The surface this binder covers is a patch of helices, strands and loops on a CYTH domain-containing protein, where aromatic and aliphatic side chains lie among charged ones. The binder is a helical minibinder of 93 residues. All structures and outcomes here are computed predictions, with no experiment behind them.

Target sequence: MDMEIEVKAKVKNKDVLVSKLKELGCVLNEPVVQDDCIYNKKGINPKDHSHGTSVLRIREQKGRIVFTLKKNRSNDLDCIEKEIEVTDKNTLEEIIELLDYEKTVEVHKKRQKGKYGDYEICLDEVEGLGFFIEVEKMSDEAGEKVQNELFDFLKKLGIEDEDRVFHGYDTLVWLKNTER

Starting binder: MEESKEFKEFIELFRKVASGNSEAYDKLMDFLEKNPELLKYSKELVKRMNEYTLLSFLYMLKKYYQKEKDPKKKEAIKKLIEAIKEELKRRKQ

Here is the predicted structure of the unmutated complex.
């Protein structure tokens, strides 16, 4: 079974990164605004969610509302992601709250996508956080091996080891908000 | 400034824990207990880290601090927390 394996890094110089992607023949599309509301089970912090818990997301993008559930099935290796388009954000929020979830963070970003071979590349401008690059591929190989391959690719674009980020934007926004 | 074996091992363990490798925590704390003088280099190491790694590390260290019972290890955690807080504050200016 193929899984999405990805790595993420902070981008120090967007223009240089974009230029290097262009040299490889990777063309980024126009930015798409994504406005996310993130919900966690009451009593669970975004940084502390782990095995057996779910994170729920309502994403507004291009006039559409997409509901996503992401759940870890085991400690380290299995993650299920399911999503469906919905027509009524307010009713969905009421359902989520009745399930004892609460909104913990909002993530607002502009995402540009491109492809390079079997890699999907995202350049994200995240409100309050700055620029990030994600690269991912589908694979049935060991996740760590694939992550090493993907990060070696990012290094060719000028990303350094210190730039690597190990958390999703929801966790990063939450950490920054709770620092004070 | 440090070419010693102990300094290189400190850097490696520091980076592993800071990047979210919780299994390296016990090794780092045991190492610092045996080599307390190396804590003074934590400020330089913290300067090399991105803000998001620092925020994640700070969160983890605060949790470890509350759970840690060994006074020497607890003091080492406190110094690491202070180094990270000072660097984050410096970057805001």
């Amino acid at each position: 079974m193929d899984m999405e394996i990805e790595v993420k890094a902070k981008v120090k110089n967007k223009d240089v990164l974009v230029s290097k992607l262009k040299e490889l023949g990777c063309v980024l599309n126009e930015p798409v605004v994504q406005d996310d509301c993130i919900y966690n089970k009451k009593g669970i912090n975004p940084k502390d969610h782990s095995h057996g818990t779910s994170v729920l997301r309502i994403r507004e993008q291009k006039g559409r509302i997409v509901f996503t559930l992401k759940k870890n099935r085991s400690n380290d290796l299995d993650c299920i992601e399911k999503e469906i388009e919905v027509t009524d954000k307010n009713t969905l929020e009421e359902i989520i709250e009745l399930l004892d979830y609460e909104k913990t963070v909002e993530v607002h970003k502009k995402r540009q996508k491109g492809k390079y071979g079997d890699y999907e590349i995202c350049l994200d401008e995240v409100e309050g956080l700055g620029f990030f690059i994600e690269v991912e591929k589908m694979s049935d190989e060991a996740g760590e091996k694939v992550q090493n391959e993907l990060f070696d690719f990012l290094k060719k674009l000028g990303i350094e080891d210190e730039d690597r980020v190990f958390h999703g934007y929801d966790t990063l926004v939450w950490l920054k908000n709770t620092e004070r | 400034m440090e070419e010693s074996k102990e300094f290189k091992e400190f850097i490696e363990l520091f980076r592993k824990v800071a990047s979210g490798n919780s299994e390296a925590y016990d090794k780092l704390m045991d190492f610092l207990e045996k080599n307390p003088e190396l804590l003074k280099y934590s400020k330089e190491l913290v300067k090399r880290m991105n803000e998001y790694t620092l925020l994640s590390f700070l969160y983890m260290l605060k949790k470890y601090y509350q759970k840690e019972k060994d006074p020497k290890k607890k003091e080492a955690i406190k110094k690491l927390i202070e180094a990270i807080k000072e660097e984050l504050k410096r970057r805001k200016q």

Each design is compared with the parent sequence, meaning the best one so far.

The binder's Tyr59, in helix 4, rests against the target's Lys47, Asp48, Trp174 and Leu175 and hydrogen-bonds to Asp48. Does Y59E weaken or strengthen predicted binding? It weakens it, and the tyrosine stays. No reliable bound arrangement emerges, probably because glutamate lacks the ring's packing surface and brings negative charge near the target's Asp48.

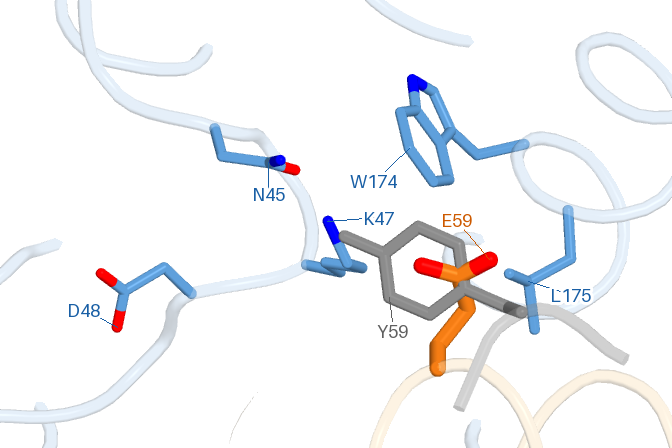
Y59E, with the old side chain in gray, the new in orange, and target residues including Lys47, Asp48 and Trp174 in blue. In every panel, a dashed line is a polar contact in that particular model; the discussion ignores those that don't recur across predictions.

In binder helix 1, Ser19 touches the target's Phe166. Does binding survive S19F intact? Yes, it is predicted to stay about the same, and the parent sequence is retained. Phenylalanine reaches the target's His167 as well as Phe166, but the added contact brings no clear benefit.

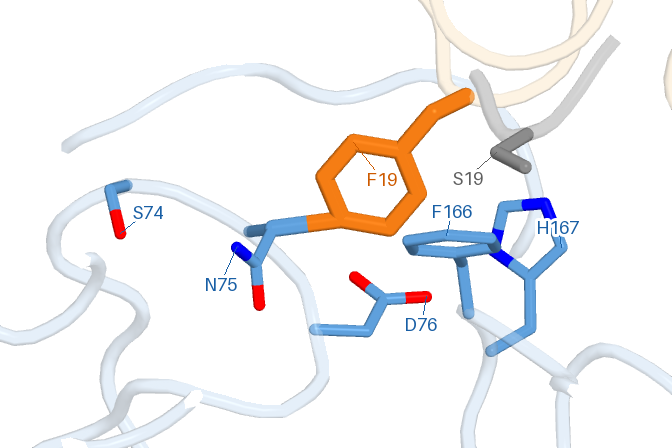
S19F near target Phe166 and His167, with the old binder laid onto the new pose.

Leu88, in binder helix 5, only grazes the target's Glu179. Would L88I disrupt binding? No, modelled binding looks undisturbed, and the mutation is left behind. Isoleucine makes no lasting target contact, suggesting that the glancing touch matters little.

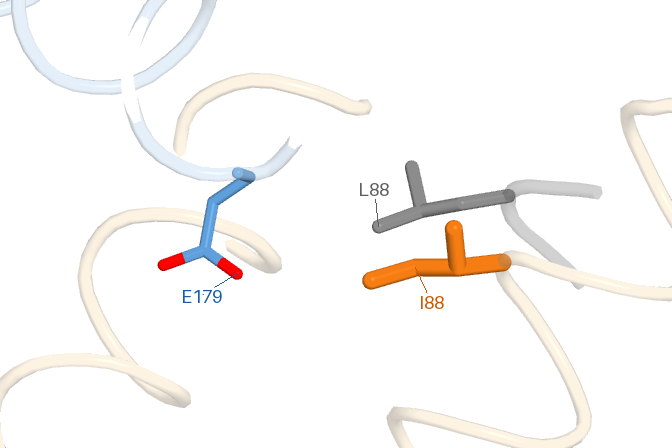
L88I beside target Glu179.

Tyr52, in binder helix 4, nestles among the target's Lys10, Leu129, Phe132 and Leu172 and hydrogen-bonds to the Leu129 backbone. After Y52F, how well does this binder bind? Better than before, by prediction, so this becomes the parent sequence. Phenylalanine keeps the same neighbours without the hydrogen bond. In this largely nonpolar pocket, that bond may not repay the cost of stripping water from the hydroxyl.

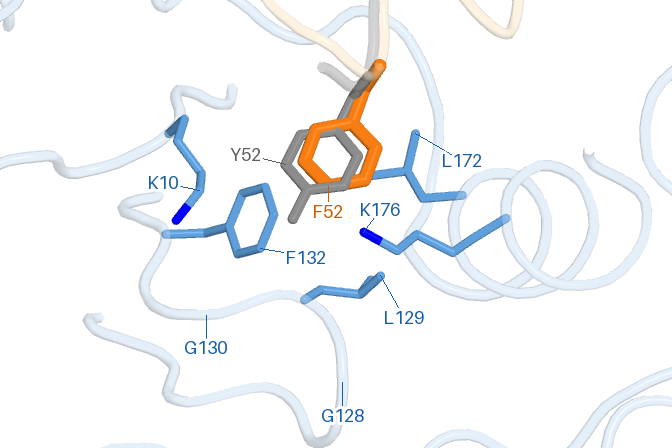
Y52F among target Lys10, Leu129, Phe132 and Leu172.

The binder's Ser19 lies against target Phe166, while its Tyr41, in helix 3, has no stable contact with the target. Is there any binding penalty from S19R+Y41L? None; the prediction is a bonus, and both mutations are carried forward. Arg19 still leans on Phe166, Leu41 stays off the interface, and the backbone of binder Ala18 gains a hydrogen bond to target Lys47. Arginine's long side chain may cover the aromatic ring better, but neither mutation can be credited alone.

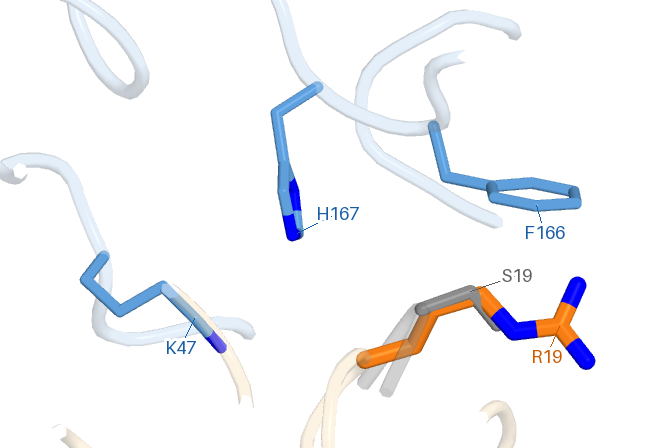
S19R near target Lys47, Phe166 and His167.

Ser56, in binder helix 4, hydrogen-bonds to the target's Lys47 and His167. Does S56K weaken or strengthen binding? It greatly weakens predicted binding, so serine stays. The binder can no longer be placed with confidence. A long, positive side chain probably crowds this spot and repels Lys47.

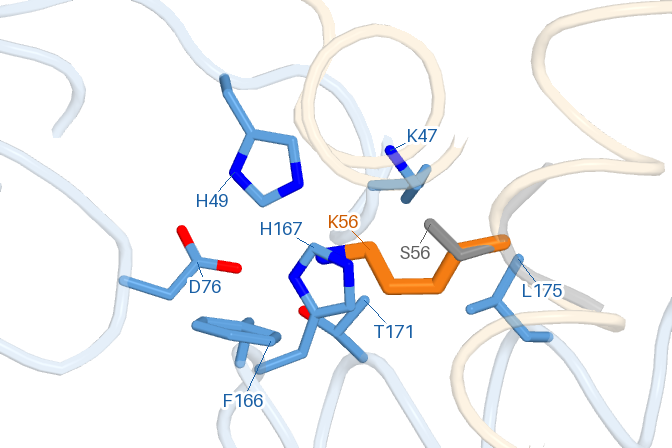
S56K laid onto the parent's pose, near target Lys47, Phe166 and His167.

Leu45, in binder helix 3, has no consistent partner on the target. Does binding survive L45F intact? Yes, the prediction hardly moves, and the parent sequence stands. Phenylalanine finds no partner either, presumably because it is too far away.

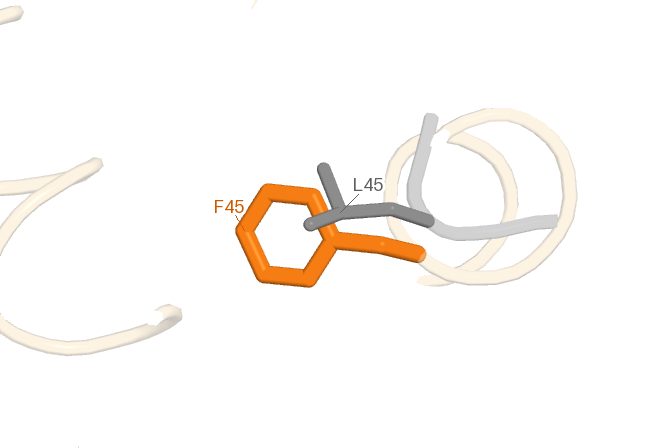
L45F, with no target residue close enough to draw.

The binder's Phe52 sits between the target's Lys10, Leu129, Phe132 and Leu172. Would F52R disrupt binding? Yes, modelled binding is severely disrupted, and the mutation is dropped. There is no trustworthy complex to inspect, but burying a positive charge among nonpolar groups and beside a lysine is likely to be costly.

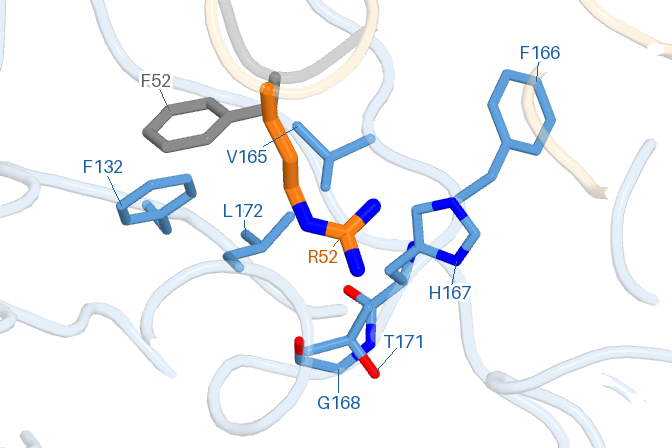
F52R laid onto the parent's pose, near target Phe132, Val165 and Leu172.

Lys63, in binder helix 4, forms a salt bridge with the target's Asp48. After K63Y, how well does this binder bind? It is expected to bind less well, so lysine remains. Tyrosine holds no steady contact with the target. The binder also loses the hydrogen bonds from Ala18 to target Lys47 and from Tyr59 to target Asp48, along with Met60's packing against Lys47. The salt bridge may therefore brace this whole edge of the interface.

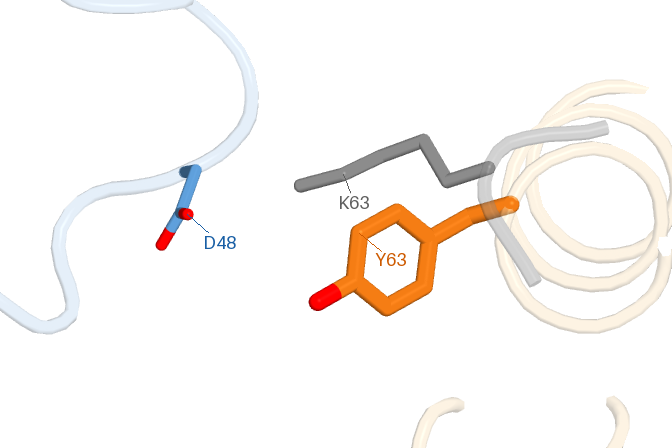
K63Y beside target Asp48.

Back in binder helix 1, Arg19 rests on the target's Phe166. Any binding penalty from R19F? Yes, a penalty is predicted, and arginine is kept. Phenylalanine again touches both Phe166 and His167 on the target, so the contacts do not explain the decline. Having only matched serine earlier, it shows that touching more residues need not improve a design.

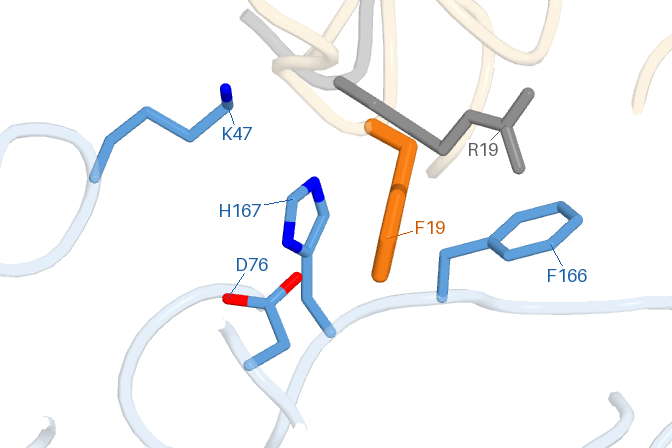
R19F near target Phe166 and His167.

The ring of binder Phe52 is surrounded by the target's Lys10, Leu129, Phe132 and Leu172. Does F52N weaken or strengthen binding? It sharply weakens computed binding, and the parent sequence is unchanged. No convincing pose is found. Asparagine is small, polar and neutral, so avoiding charge is not enough: the pocket seems to need nonpolar bulk.

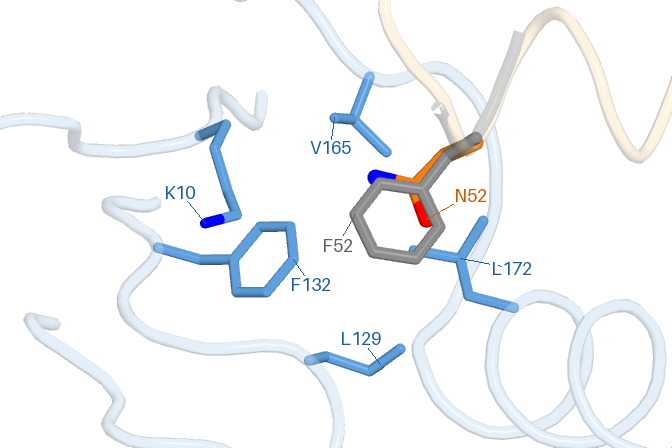
F52N among target Lys10, Leu129, Phe132 and Leu172.

Met60, in binder helix 4, lies along the target's Lys47. Does binding survive M60E intact? Yes, and it is predicted to improve, making this the parent sequence. Glu60 forms a salt bridge with Lys47, which plausibly outweighs its closeness to the target's negative Asp48.

Other contacts shift too. The binder's Glu51 and Tyr59 gain packing against target Lys176 and Glu179, respectively, and binder Lys62 replaces Lys92 in a salt bridge with Glu179. The binder's Ser56 loses both its hydrogen bonds to the target, suggesting that its small size matters more than those bonds.

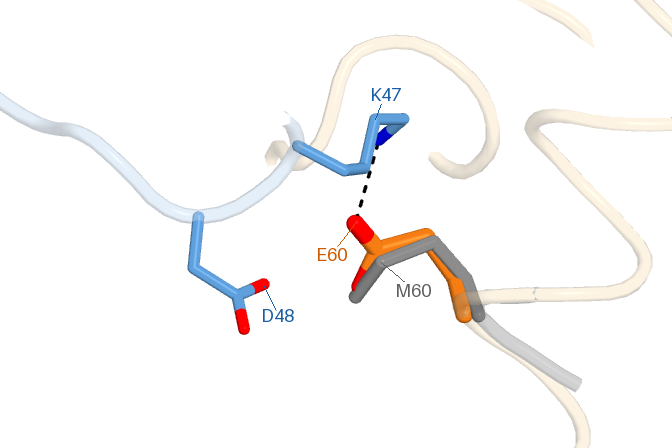
M60E beside target Lys47 and Asp48.

The binder's Tyr59 now hydrogen-bonds to the target's Asn45 and Asp48 and presses against Lys47, Asp48, Trp174, Leu175 and Glu179. Would Y59K disrupt binding? Yes, badly, according to the prediction, so tyrosine stays. The bound arrangement becomes uncertain. Although lysine could in principle pair with Asp48, both charges have now fared poorly here, which points to the lost ring and hydroxyl.

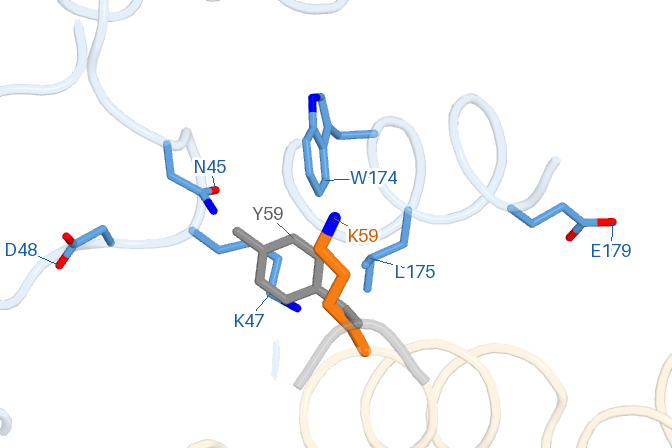
Y59K among target Asn45, Lys47, Asp48, Trp174 and Leu175.

The binder's Glu60 pairs with the target's Lys47 while sitting close to Asp48. After E60D, how well does this binder bind? The prediction is better than before, and aspartate joins the parent sequence. The shorter side chain keeps the salt bridge without the close approach to Asp48, probably easing repulsion.

Elsewhere, binder Arg19 gains a salt bridge with target Asp161, and binder Ser56 recovers its hydrogen bond to target His167; either may contribute. The binder gives up Ala18's bond to Lys47 and the packing of Glu51 and Tyr59 against the target's Lys176 and Glu179.

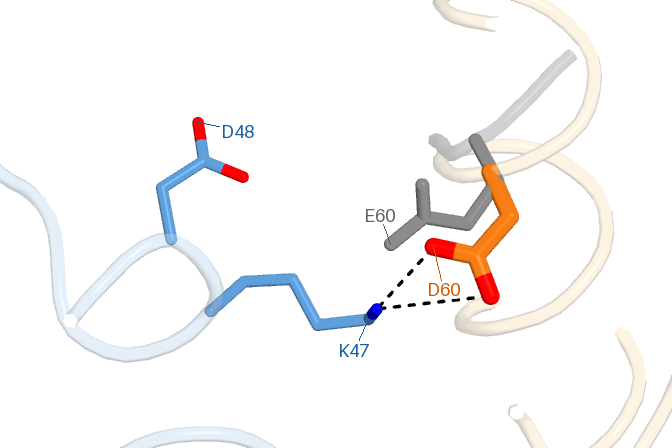
E60D beside target Lys47 and Asp48.

Binder Tyr59 still hydrogen-bonds to the target's Asn45 and Asp48 and lies against Lys47, Asp48, Trp174 and Leu175. Any binding penalty from Y59Q? Yes, a large predicted one, and the mutation is discarded. Glutamine touches only Lys47. New packing between binder Glu51 and target Lys176 and a hydrogen bond from binder Ser56 to Lys47 do not compensate. A flexible amide apparently cannot span this site as tyrosine does.

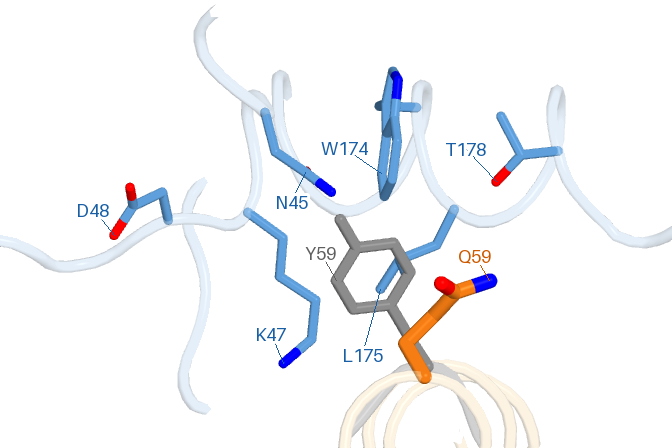
Y59Q among target Asn45, Lys47, Asp48, Trp174 and Leu175.

Leu32, in binder helix 2, makes no persistent contact with the target. Does L32M weaken or strengthen binding? Neither; predicted binding is about steady, and leucine is retained. Methionine also stays clear of the target, as one might expect of a mild swap away from the interface.

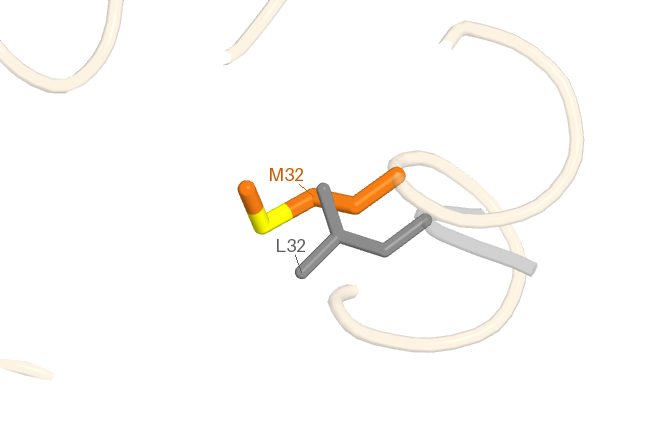
L32M, with no target residue near enough to show.

The best design overall carries S19R+Y41L+Y52F+M60D. It is predicted to bind far better than the starting binder, with a confidently modelled interface.

Final binder: MEESKEFKEFIELFRKVARGNSEAYDKLMDFLEKNPELLKLSKELVKRMNEFTLLSFLYDLKKYYQKEKDPKKKEAIKKLIEAIKEELKRRKQ

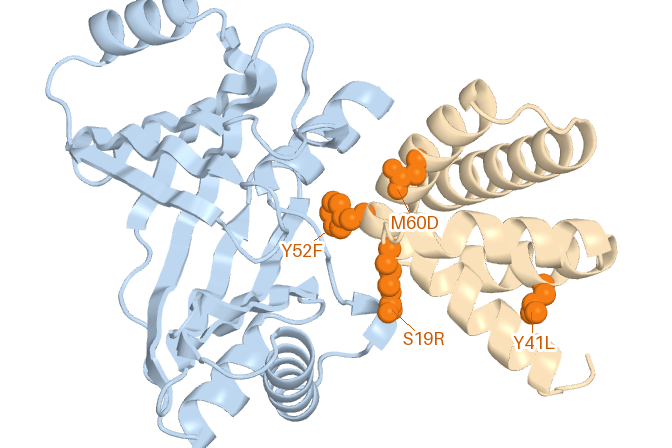
The whole final complex, with the target in pale blue, the binder in pale orange, and side chains that differ from the start as orange spheres.

The predictions favor a binder anchored by two aromatic residues on helix 4. Position 52 does best with phenylalanine, in the pocket lined by the target's Leu129, Phe132 and Leu172. Position 59 does best with tyrosine, which covers the target's Trp174 and Leu175 while hydrogen-bonding to Asn45 and Asp48. Around these anchors, they favor a small serine at 56, a short acid at 60 facing target Lys47, and lysine at 63 facing target Asp48. On helix 1, arginine is preferred to phenylalanine at 19, beside the target's Phe166 and Asp161. The binder's Asn50, Glu51, Leu55 and Lys92 also contact the target, but their preferences are untested.

The predictions argue against replacing either aromatic anchor with a charged or smaller polar side chain, putting a long positive residue at 56, or giving up the salt bridge at 63. The hydrophobic swaps at binder positions 32, 45 and 88, outside the interface or at its rim, make little difference.